Interviewer: Which surface of the target does this binder cover?

Designer: A helix carrying both acidic and hydrophobic side chains, the loop after it, and the edge of a neighbouring strand. The target is a polymerase nucleotidyl transferase domain-containing protein from Micromonospora sp. TSRI0369, and the binder is a nanobody. Every structure and binding change here is computed, not measured.

Interviewer: The target sequence is MTISGMKRQRAALLVEQFLERLDQLQDEWPLRLVTEVCVFGSFARGAPEPADVDLDIEFDGTDWQFASERAQALSAGRDPHGDLRRPLVGRTRGCQLVYNMRARADFDLTLL

The starting nanobody is EVQLVESGGGLVQAGGSLRLSCVASGIGANLDSMAWYRQPPGNERDWVATILPRVTVYADSVKGRFTVSRDNAKNTLYLQMNSLEPEDTATYYCWDRRKDIWGQGTLVTVSS

The two are predicted to dock like this:
Amino acid sequence: MTISGMKRQRAALLVEQFLERLDQLQDEWPLRLVTEVCVFGSFARGAPEPADVDLDIEFDGTDWQFASERAQALSAGRDPHGDLRRPLVGRTRGCQLVYNMRARADFDLTLL
Amino acid sequence: EVQLVESGGGLVQAGGSLRLSCVASGIGANLDSMAWYRQPPGNERDWVATILPRVTVYADSVKGRFTVSRDNAKNTLYLQMNSLEPEDTATYYCWDRRKDIWGQGTLVTVSS
Repeated sequence: MTISGMKRQRAALLVEQFLERLDQLQDEWPLRLVTEVCVFGSFARGAPEPADVDLDIEFDGTDWQFASERAQALSAGRDPHGDLRRPLVGRTRGCQLVYNMRARADFDLTLL
Repeated sequence: EVQLVESGGGLVQAGGSLRLSCVASGIGANLDSMAWYRQPPGNERDWVATILPRVTVYADSVKGRFTVSRDNAKNTLYLQMNSLEPEDTATYYCWDRRKDIWGQGTLVTVSS
């Protein structure tokens, strides 16, 4: 038993809720820029009681309008990825989102 | 009504490969929002991957080894499984997420 873990069934429910929101909203701005999502961490490795659900949201970072909006949010002290995060997870606890982790780590991103 | 039929399971040695198929048929069948799940012997059904119109999502434990694809002309969803390990032994199910329809499953057994 882990003090901070959740049951695997609850983690799976969080993933399904995320996917349902993405399915419903993927044609809307800015979510239509999302190209891939990877679920990683202890849940993805099969842990019976993962601490959270870790999600890497890959999106087209070269879109000038969204880059401008992210820079403006950052300058105002707001979450530059909030327009991606809020529609996908809202205030749901247990999901940890990172952005474009594969693009920065791989350097061999030919999708752009 | 929509039906899903999986095939391609079997016995394979560790390190081997298999390709699973899921054929969708019936009025209204489509592959826009599909998932693969697996149920190891004596365990609960566990998520493997989801394919949406624009985005594919993998569990990290299978990423790089498993690839989901679809052939809309054949109404067939595929799961290409490479570098199989004994821990991949399970009954694999396809799921139409939008219609909440499951296939019957196909058994994959990976021996060491």

Numbering sequentially along each chain, how do they meet?

Designer: The binder's CDR2 pairs with the target's strand through backbone hydrogen bonds to Val37 and Val39, and covers Leu19 and Leu22 on the helix. CDR3 arginines reach the target's Glu16, Glu20 and Asp23. Each mutant is compared with the parent, the best design so far.

Interviewer: Take the binder's Leu52 to Val with Thr56 to Ser.

Designer: The pair is expected to hurt, and the mutant has no reliable placement. In the parent's CDR2, Leu52 rests against the target's Leu22 and Asp23, while Thr56 bonds backbone to backbone with Val37. Valine has less reach and serine favors strands less, so either could be responsible.

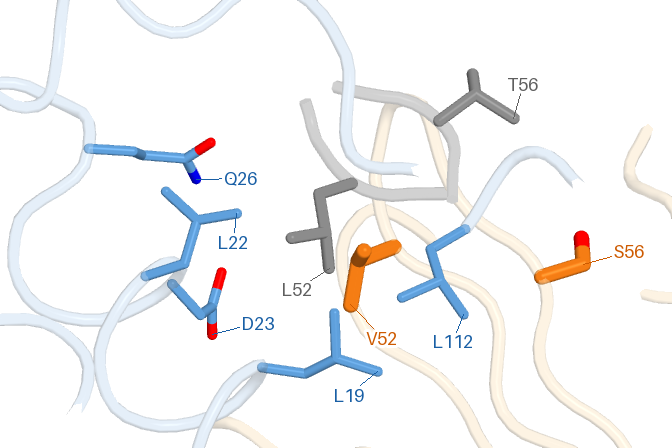
Leu52 to Val and Thr56 to Ser near the target's Leu22 and Asp23, with old side chains gray, new ones orange and target residues blue. In every panel, a dashed line is a polar contact in that particular model; a bond that most other predictions lack is treated as absent in the text.

Interviewer: What about Ser33 to Thr with Val57 to Ala?

Designer: They are predicted to boost binding greatly, and this mutant becomes the parent. Thr33, in CDR1, keeps the hydrogen bond to the target's Asp23. Ala57 still touches the target's Val37 but leaves Leu19, which the binder's Trp47 now meets. Thr56 gains a backbone bond to the target's Thr35, though Arg97 loses its bridge to Asp23. Smaller alanine may let the strands settle closer, but neither replacement is isolated.

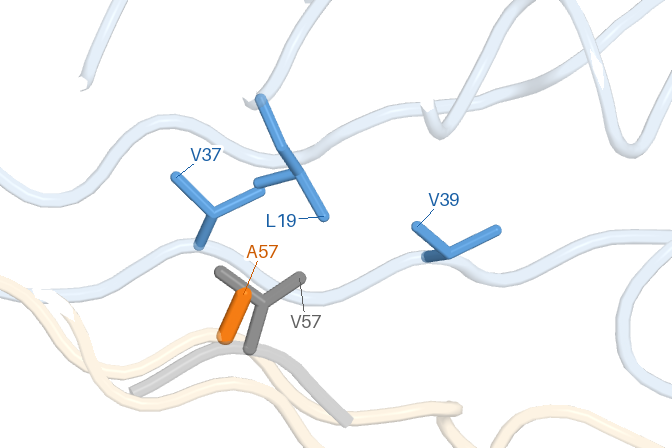
Val57 to Ala beside the target's Leu19, Val37 and Val39.

Interviewer: And Arg54 to Ile?

Designer: Expect it to hurt badly. Arg54, in CDR2, hydrogen-bonds through its backbone to the target's Gln26 and forms a salt bridge with Asp27. Isoleucine cannot make that bridge, which may be why the predicted complex becomes uncertain.

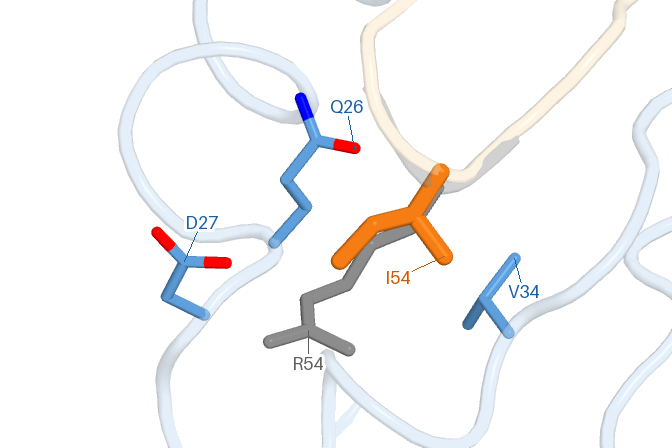
Arg54 to Ile near the target's Gln26, Asp27 and Val34.

Interviewer: How does Leu52 to Ile with Arg98 to Lys fare?

Designer: Predicted binding is about unchanged, so the parent stays. Isoleucine covers the target's Leu22 and Asp23 as leucine does, and lysine preserves the CDR3 salt bridge to Asp23. Similar size at one position and equal charge at the other seem sufficient.

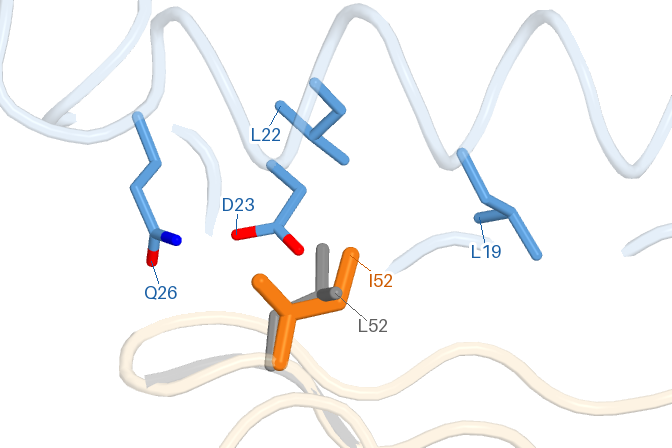
Leu52 to Ile against the target's Leu22 and Asp23.

Interviewer: Arg54 to Glu, together with Arg98 to Val?

Designer: That is predicted to diminish binding sharply, with no dependable arrangement emerging. The parent's arginines pair with the target's Asp27 and Asp23, respectively. Both positive charges go, and glutamate would probably be repelled by Asp27.

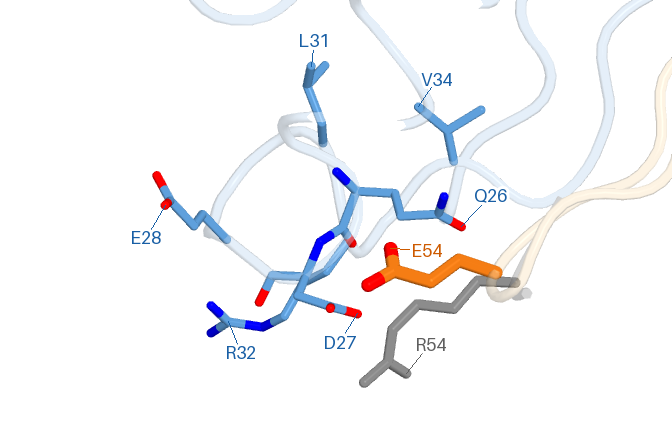
Arg54 to Glu, laid onto the parent's pose, near the target's Gln26, Asp27 and Arg32.

Interviewer: Suppose Thr50 goes to Ile and Arg54 to Lys.

Designer: The mutant is expected to hurt binding severely, and its position is unresolved. Thr50, in CDR2, lies against the target's Leu19, where isoleucine might crowd. Lysine keeps the charge facing the target's Asp27 but offers fewer hydrogen bonds than arginine. The effects cannot be separated.

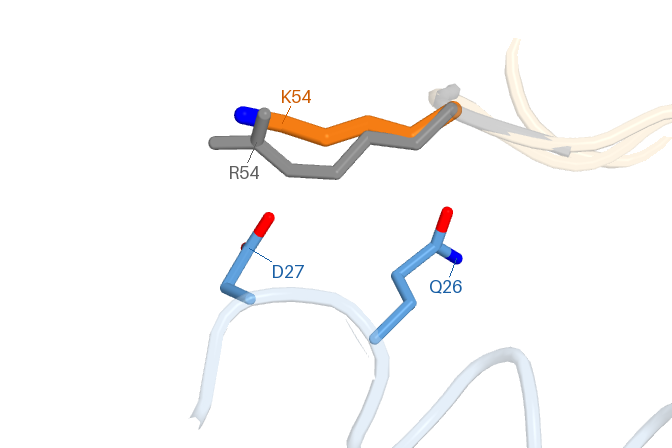
Arg54 to Lys, laid onto the parent's pose, by the target's Gln26 and Asp27.

Interviewer: What does Pro53 to Arg do?

Designer: It is expected to help, and it is carried forward. Proline only leans on the target's Gln26. Arginine keeps that contact and adds a backbone hydrogen bond to Gln26 and a salt bridge to Asp27, plausibly explaining the gain. Meanwhile the binder's Arg97 regains its bridge to the target's Asp23, and Thr33 loses its hydrogen bond there.

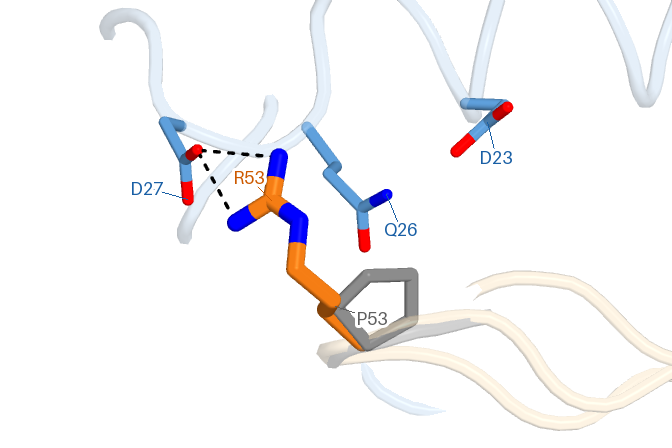
Pro53 to Arg beside the target's Asp23, Gln26 and Asp27.

Interviewer: Now Thr50 to Ile with Arg53 to Lys?

Designer: Together they are predicted to diminish binding greatly. No trustworthy complex shows what becomes of the contacts with the target's Leu19, Gln26 and Asp27. Isoleucine at 50 is a suspect, being shared with an earlier losing mutant, but both also exchange an arginine for lysine.

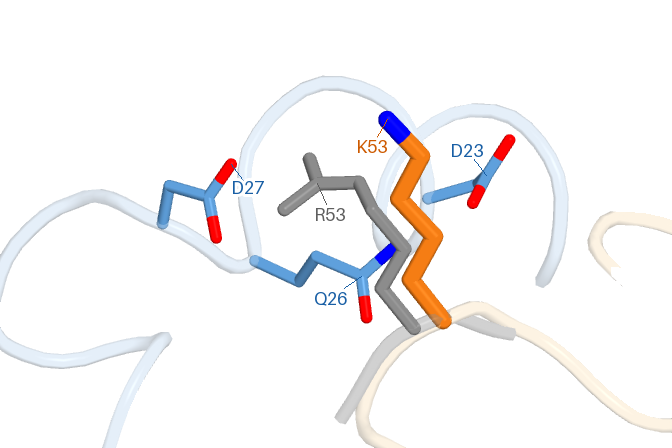
Arg53 to Lys near the target's Asp23, Gln26 and Asp27.

Interviewer: Consider Val55 to Leu with Arg97 to Asn.

Designer: These are expected to hurt a great deal, leaving the docking in doubt. Val55, in CDR2, nestles among the target's Leu22, Val34, Thr35 and Glu36, where leucine may not fit. Neutral asparagine also cannot reproduce Arg97's salt bridges to the target's Glu16, Glu20 and Asp23.

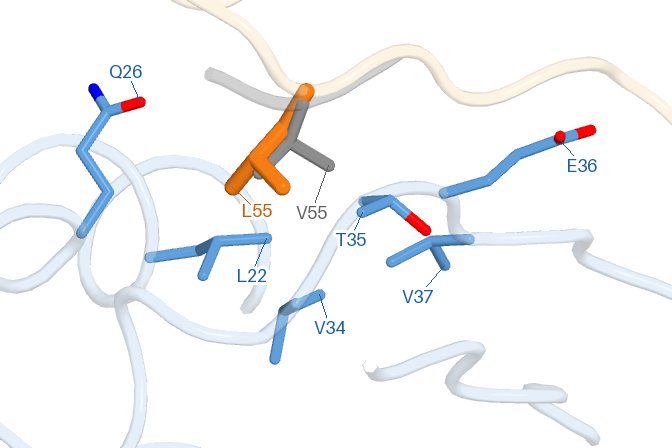
Val55 to Leu, laid onto the parent's pose, among the target's Leu22, Val34, Thr35 and Glu36.

Interviewer: And Leu52 to Phe alone?

Designer: Phenylalanine is predicted to diminish binding heavily, and the binder finds no convincing seat. The space against the target's Leu22 and Asp23 accepts leucine or isoleucine, so a rigid aromatic ring is probably too bulky.

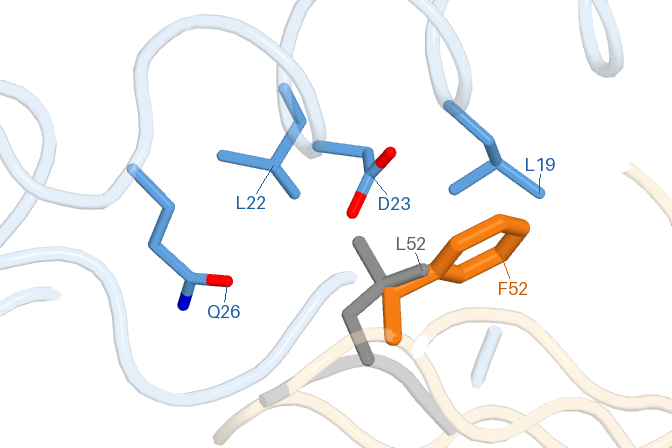
Leu52 to Phe by the target's Leu19, Leu22 and Asp23.

Interviewer: What happens with Arg54 to Ile plus Arg97 to Asn?

Designer: The combination is expected to hurt considerably, with no clear binding geometry. It removes the charges serving the target's Asp27 and its acidic helix. Isoleucine at 54 is costly by itself in an earlier parent, so this says little about asparagine.

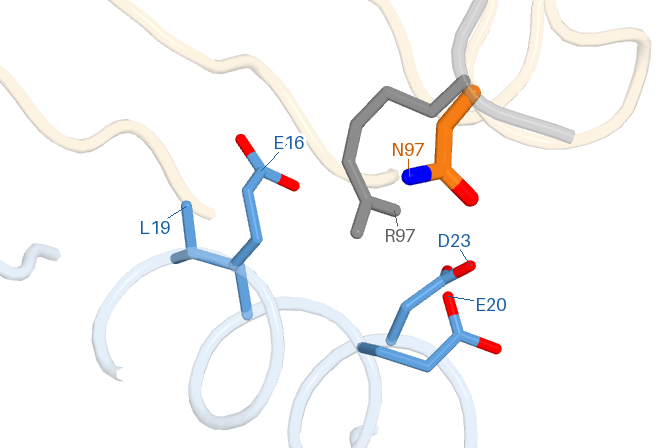
Arg97 to Asn, laid onto the parent's pose, facing the target's Glu16, Glu20 and Asp23.

Interviewer: How about Thr50 to Pro?

Designer: It is predicted to diminish binding steeply, and the interface becomes unreliable. Threonine touches the target's Leu19. Proline lacks a backbone amide hydrogen and restricts the chain, so it may distort the start of CDR2.

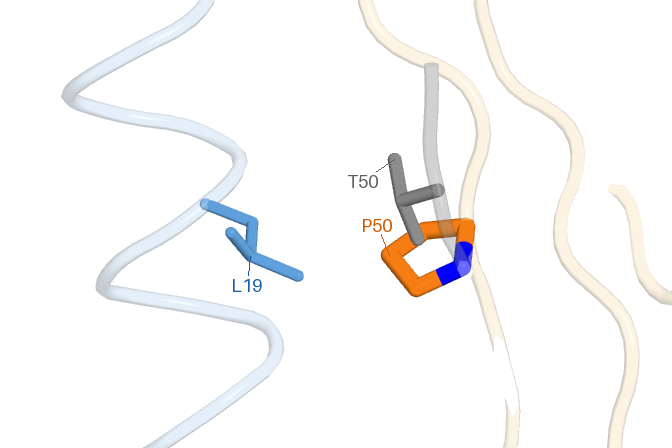
Thr50 to Pro next to the target's Leu19.

Interviewer: Val55 to Tyr?

Designer: Tyrosine is expected to hurt markedly; the binder cannot be placed with any certainty. Valine fits between the target's Leu22 and the stretch from Val34 to Glu36, a hollow that seems too small for the ring.

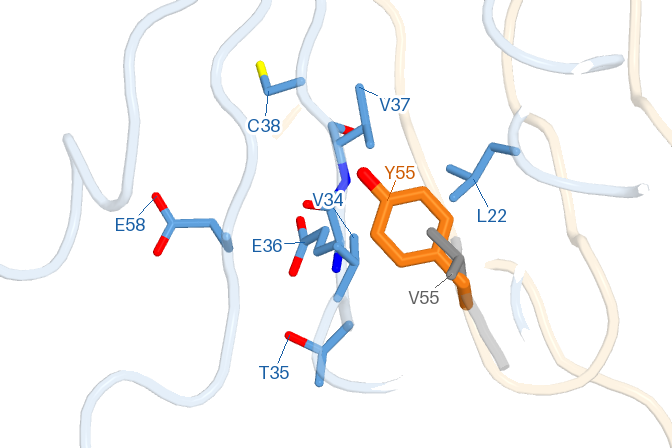
Val55 to Tyr, laid onto the parent's pose, among the target's Leu22, Val34, Thr35 and Glu36.

Interviewer: What is the prediction for Thr33 to Leu?

Designer: It is expected to hurt substantially, and no credible complex forms. Threonine sits against the target's Asp23. Leucine would put a larger, wholly nonpolar group beside that carboxylate, perhaps excluding water without offering a hydrogen bond.

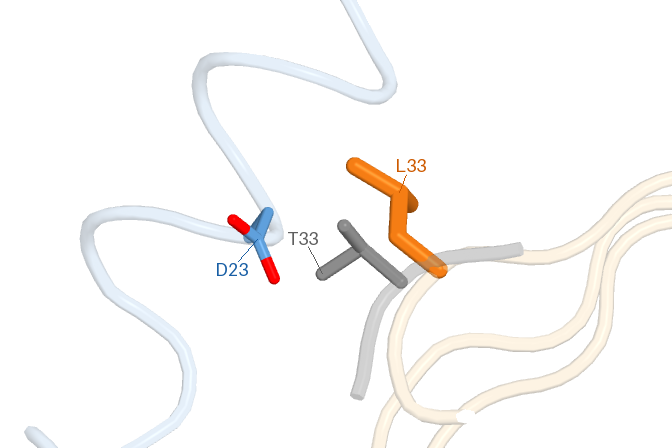
Thr33 to Leu beside the target's Asp23.

Interviewer: Take Val55 to Leu with Arg97 to Val.

Designer: This mutant is predicted to diminish binding drastically, and it docks differently. Leu55 leaves the hollow by the target's Leu22 for Phe43, Ala44 and Thr110. Val97 touches the target's Ala12 and Leu13, with the salt bridges gone. Those new contacts apparently cannot make up for the original site.

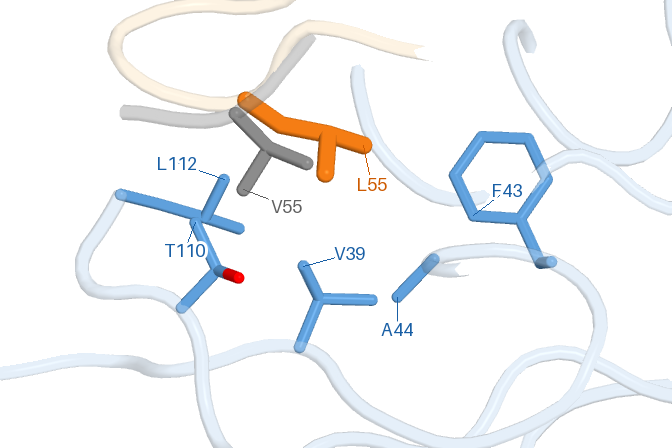
Val55 to Leu, with the parent laid onto the new pose, near the target's Phe43, Ala44 and Thr110.

Interviewer: And Thr33 to Asn with Asp100 to Lys?

Designer: The two are predicted to boost binding, giving a new parent. Asn33 hydrogen-bonds to the target's Asp23, which threonine merely touches. Position 100, in CDR3, has no lasting target contact before or after, though a positive charge may suit the acidic surface. Some contacts disappear, including the bridge from the binder's Arg97 to Asp23, and neither replacement can take sole credit.

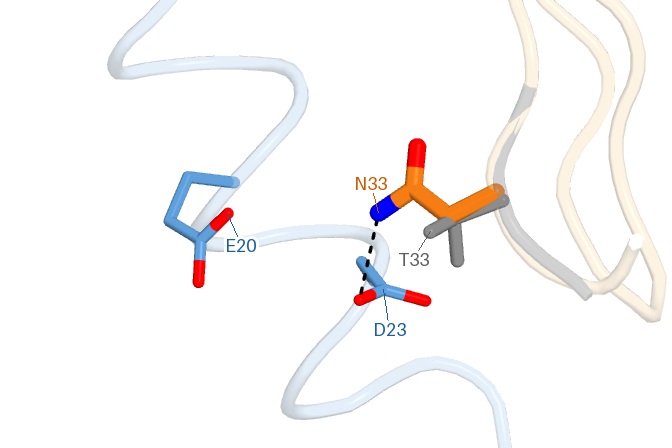
Thr33 to Asn near the target's Glu20 and Asp23.

Interviewer: What of Ala57 to Pro?

Designer: Proline is expected to hurt strongly, leaving the binder's orientation unsettled. Ala57 touches the target's Val37 and lies between Thr56 and Tyr58, whose backbones pair with the target's strand. A kink there would probably disrupt that pairing.

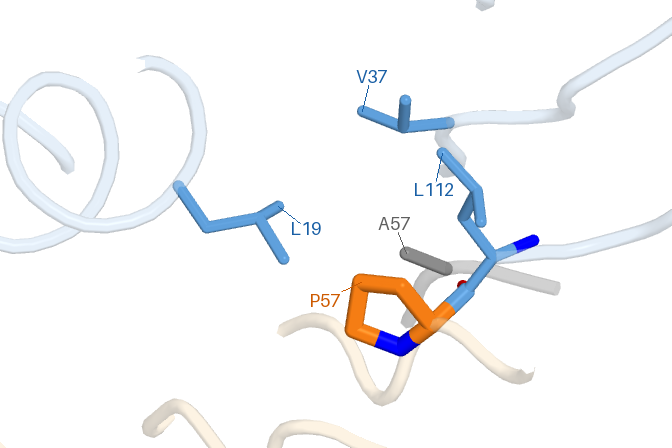
Ala57 to Pro by the target's Leu19 and Val37.

Interviewer: Arg97 to His with Arg98 to Asn?

Designer: Predicted binding holds roughly level, and the parent is kept. The salt bridges to the target's Glu16 and Asp23 vanish, and Asn98 finds no regular partner. However, His97 touches the target's Glu16 and hydrogen-bonds to Glu20, while Ala57 reaches Leu19. These contacts may compensate, suggesting that neither arginine is essential in this parent.

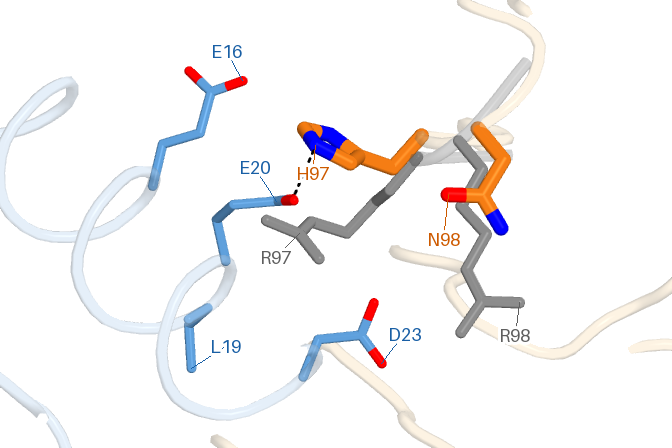
Arg97 to His and Arg98 to Asn facing the target's Glu16, Glu20 and Asp23.

Interviewer: And Arg53 to Gln with Arg54 to Lys?

Designer: They are predicted to diminish binding by a wide margin. Both keep their backbone bonds to the target's Gln26, and Lys54 takes over the Asp27 salt bridge from position 53. But close contact with Gln26 is lost, as are Arg54's hydrogen bonds to the backbone of the target's Gln26 and Arg32. Arginine's broad, multiply bonding tip seems to matter beyond its charge.

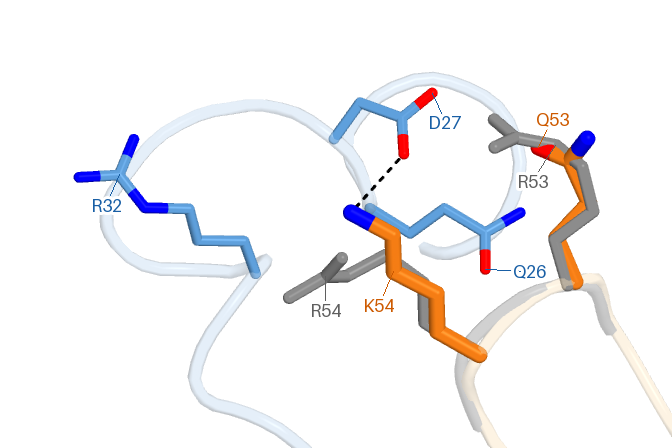
Arg53 to Gln and Arg54 to Lys near the target's Gln26, Asp27 and Arg32.

Interviewer: Which design is best overall?

Designer: The one carrying Ser33 to Asn, Pro53 to Arg, Val57 to Ala and Asp100 to Lys. It has a confidently modelled interface and is predicted to bind far better than the start.

Its sequence is EVQLVESGGGLVQAGGSLRLSCVASGIGANLDNMAWYRQPPGNERDWVATILRRVTAYADSVKGRFTVSRDNAKNTLYLQMNSLEPEDTATYYCWDRRKKIWGQGTLVTVSS

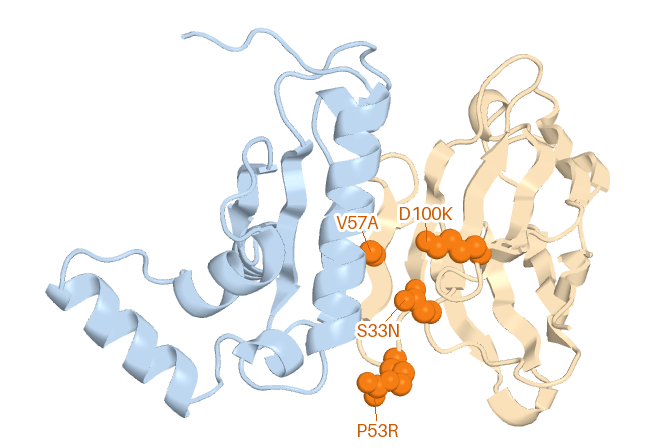
The whole final complex, with the target pale blue, the binder pale orange and side chains that differ from the start as orange spheres.

Interviewer: So what does this target want from a binder?

Designer: The predictions favor a CDR2 whose backbone, at 56 and 58, pairs with the target's strand from Thr35 to Val39. Around that, they favor snug side chains: threonine at 50, leucine or isoleucine at 52, valine at 55 and alanine at 57. Arginines at 53 and 54 suit the target's Gln26 and Asp27, and a small hydrogen-bonding residue at 33 suits its Asp23. Positions 97 and 98 face the acidic helix and tolerate some polar alternatives. The predictions argue against aromatic rings at 52 or 55, proline at 50 or 57, leucine at 33, and giving up arginine at 54.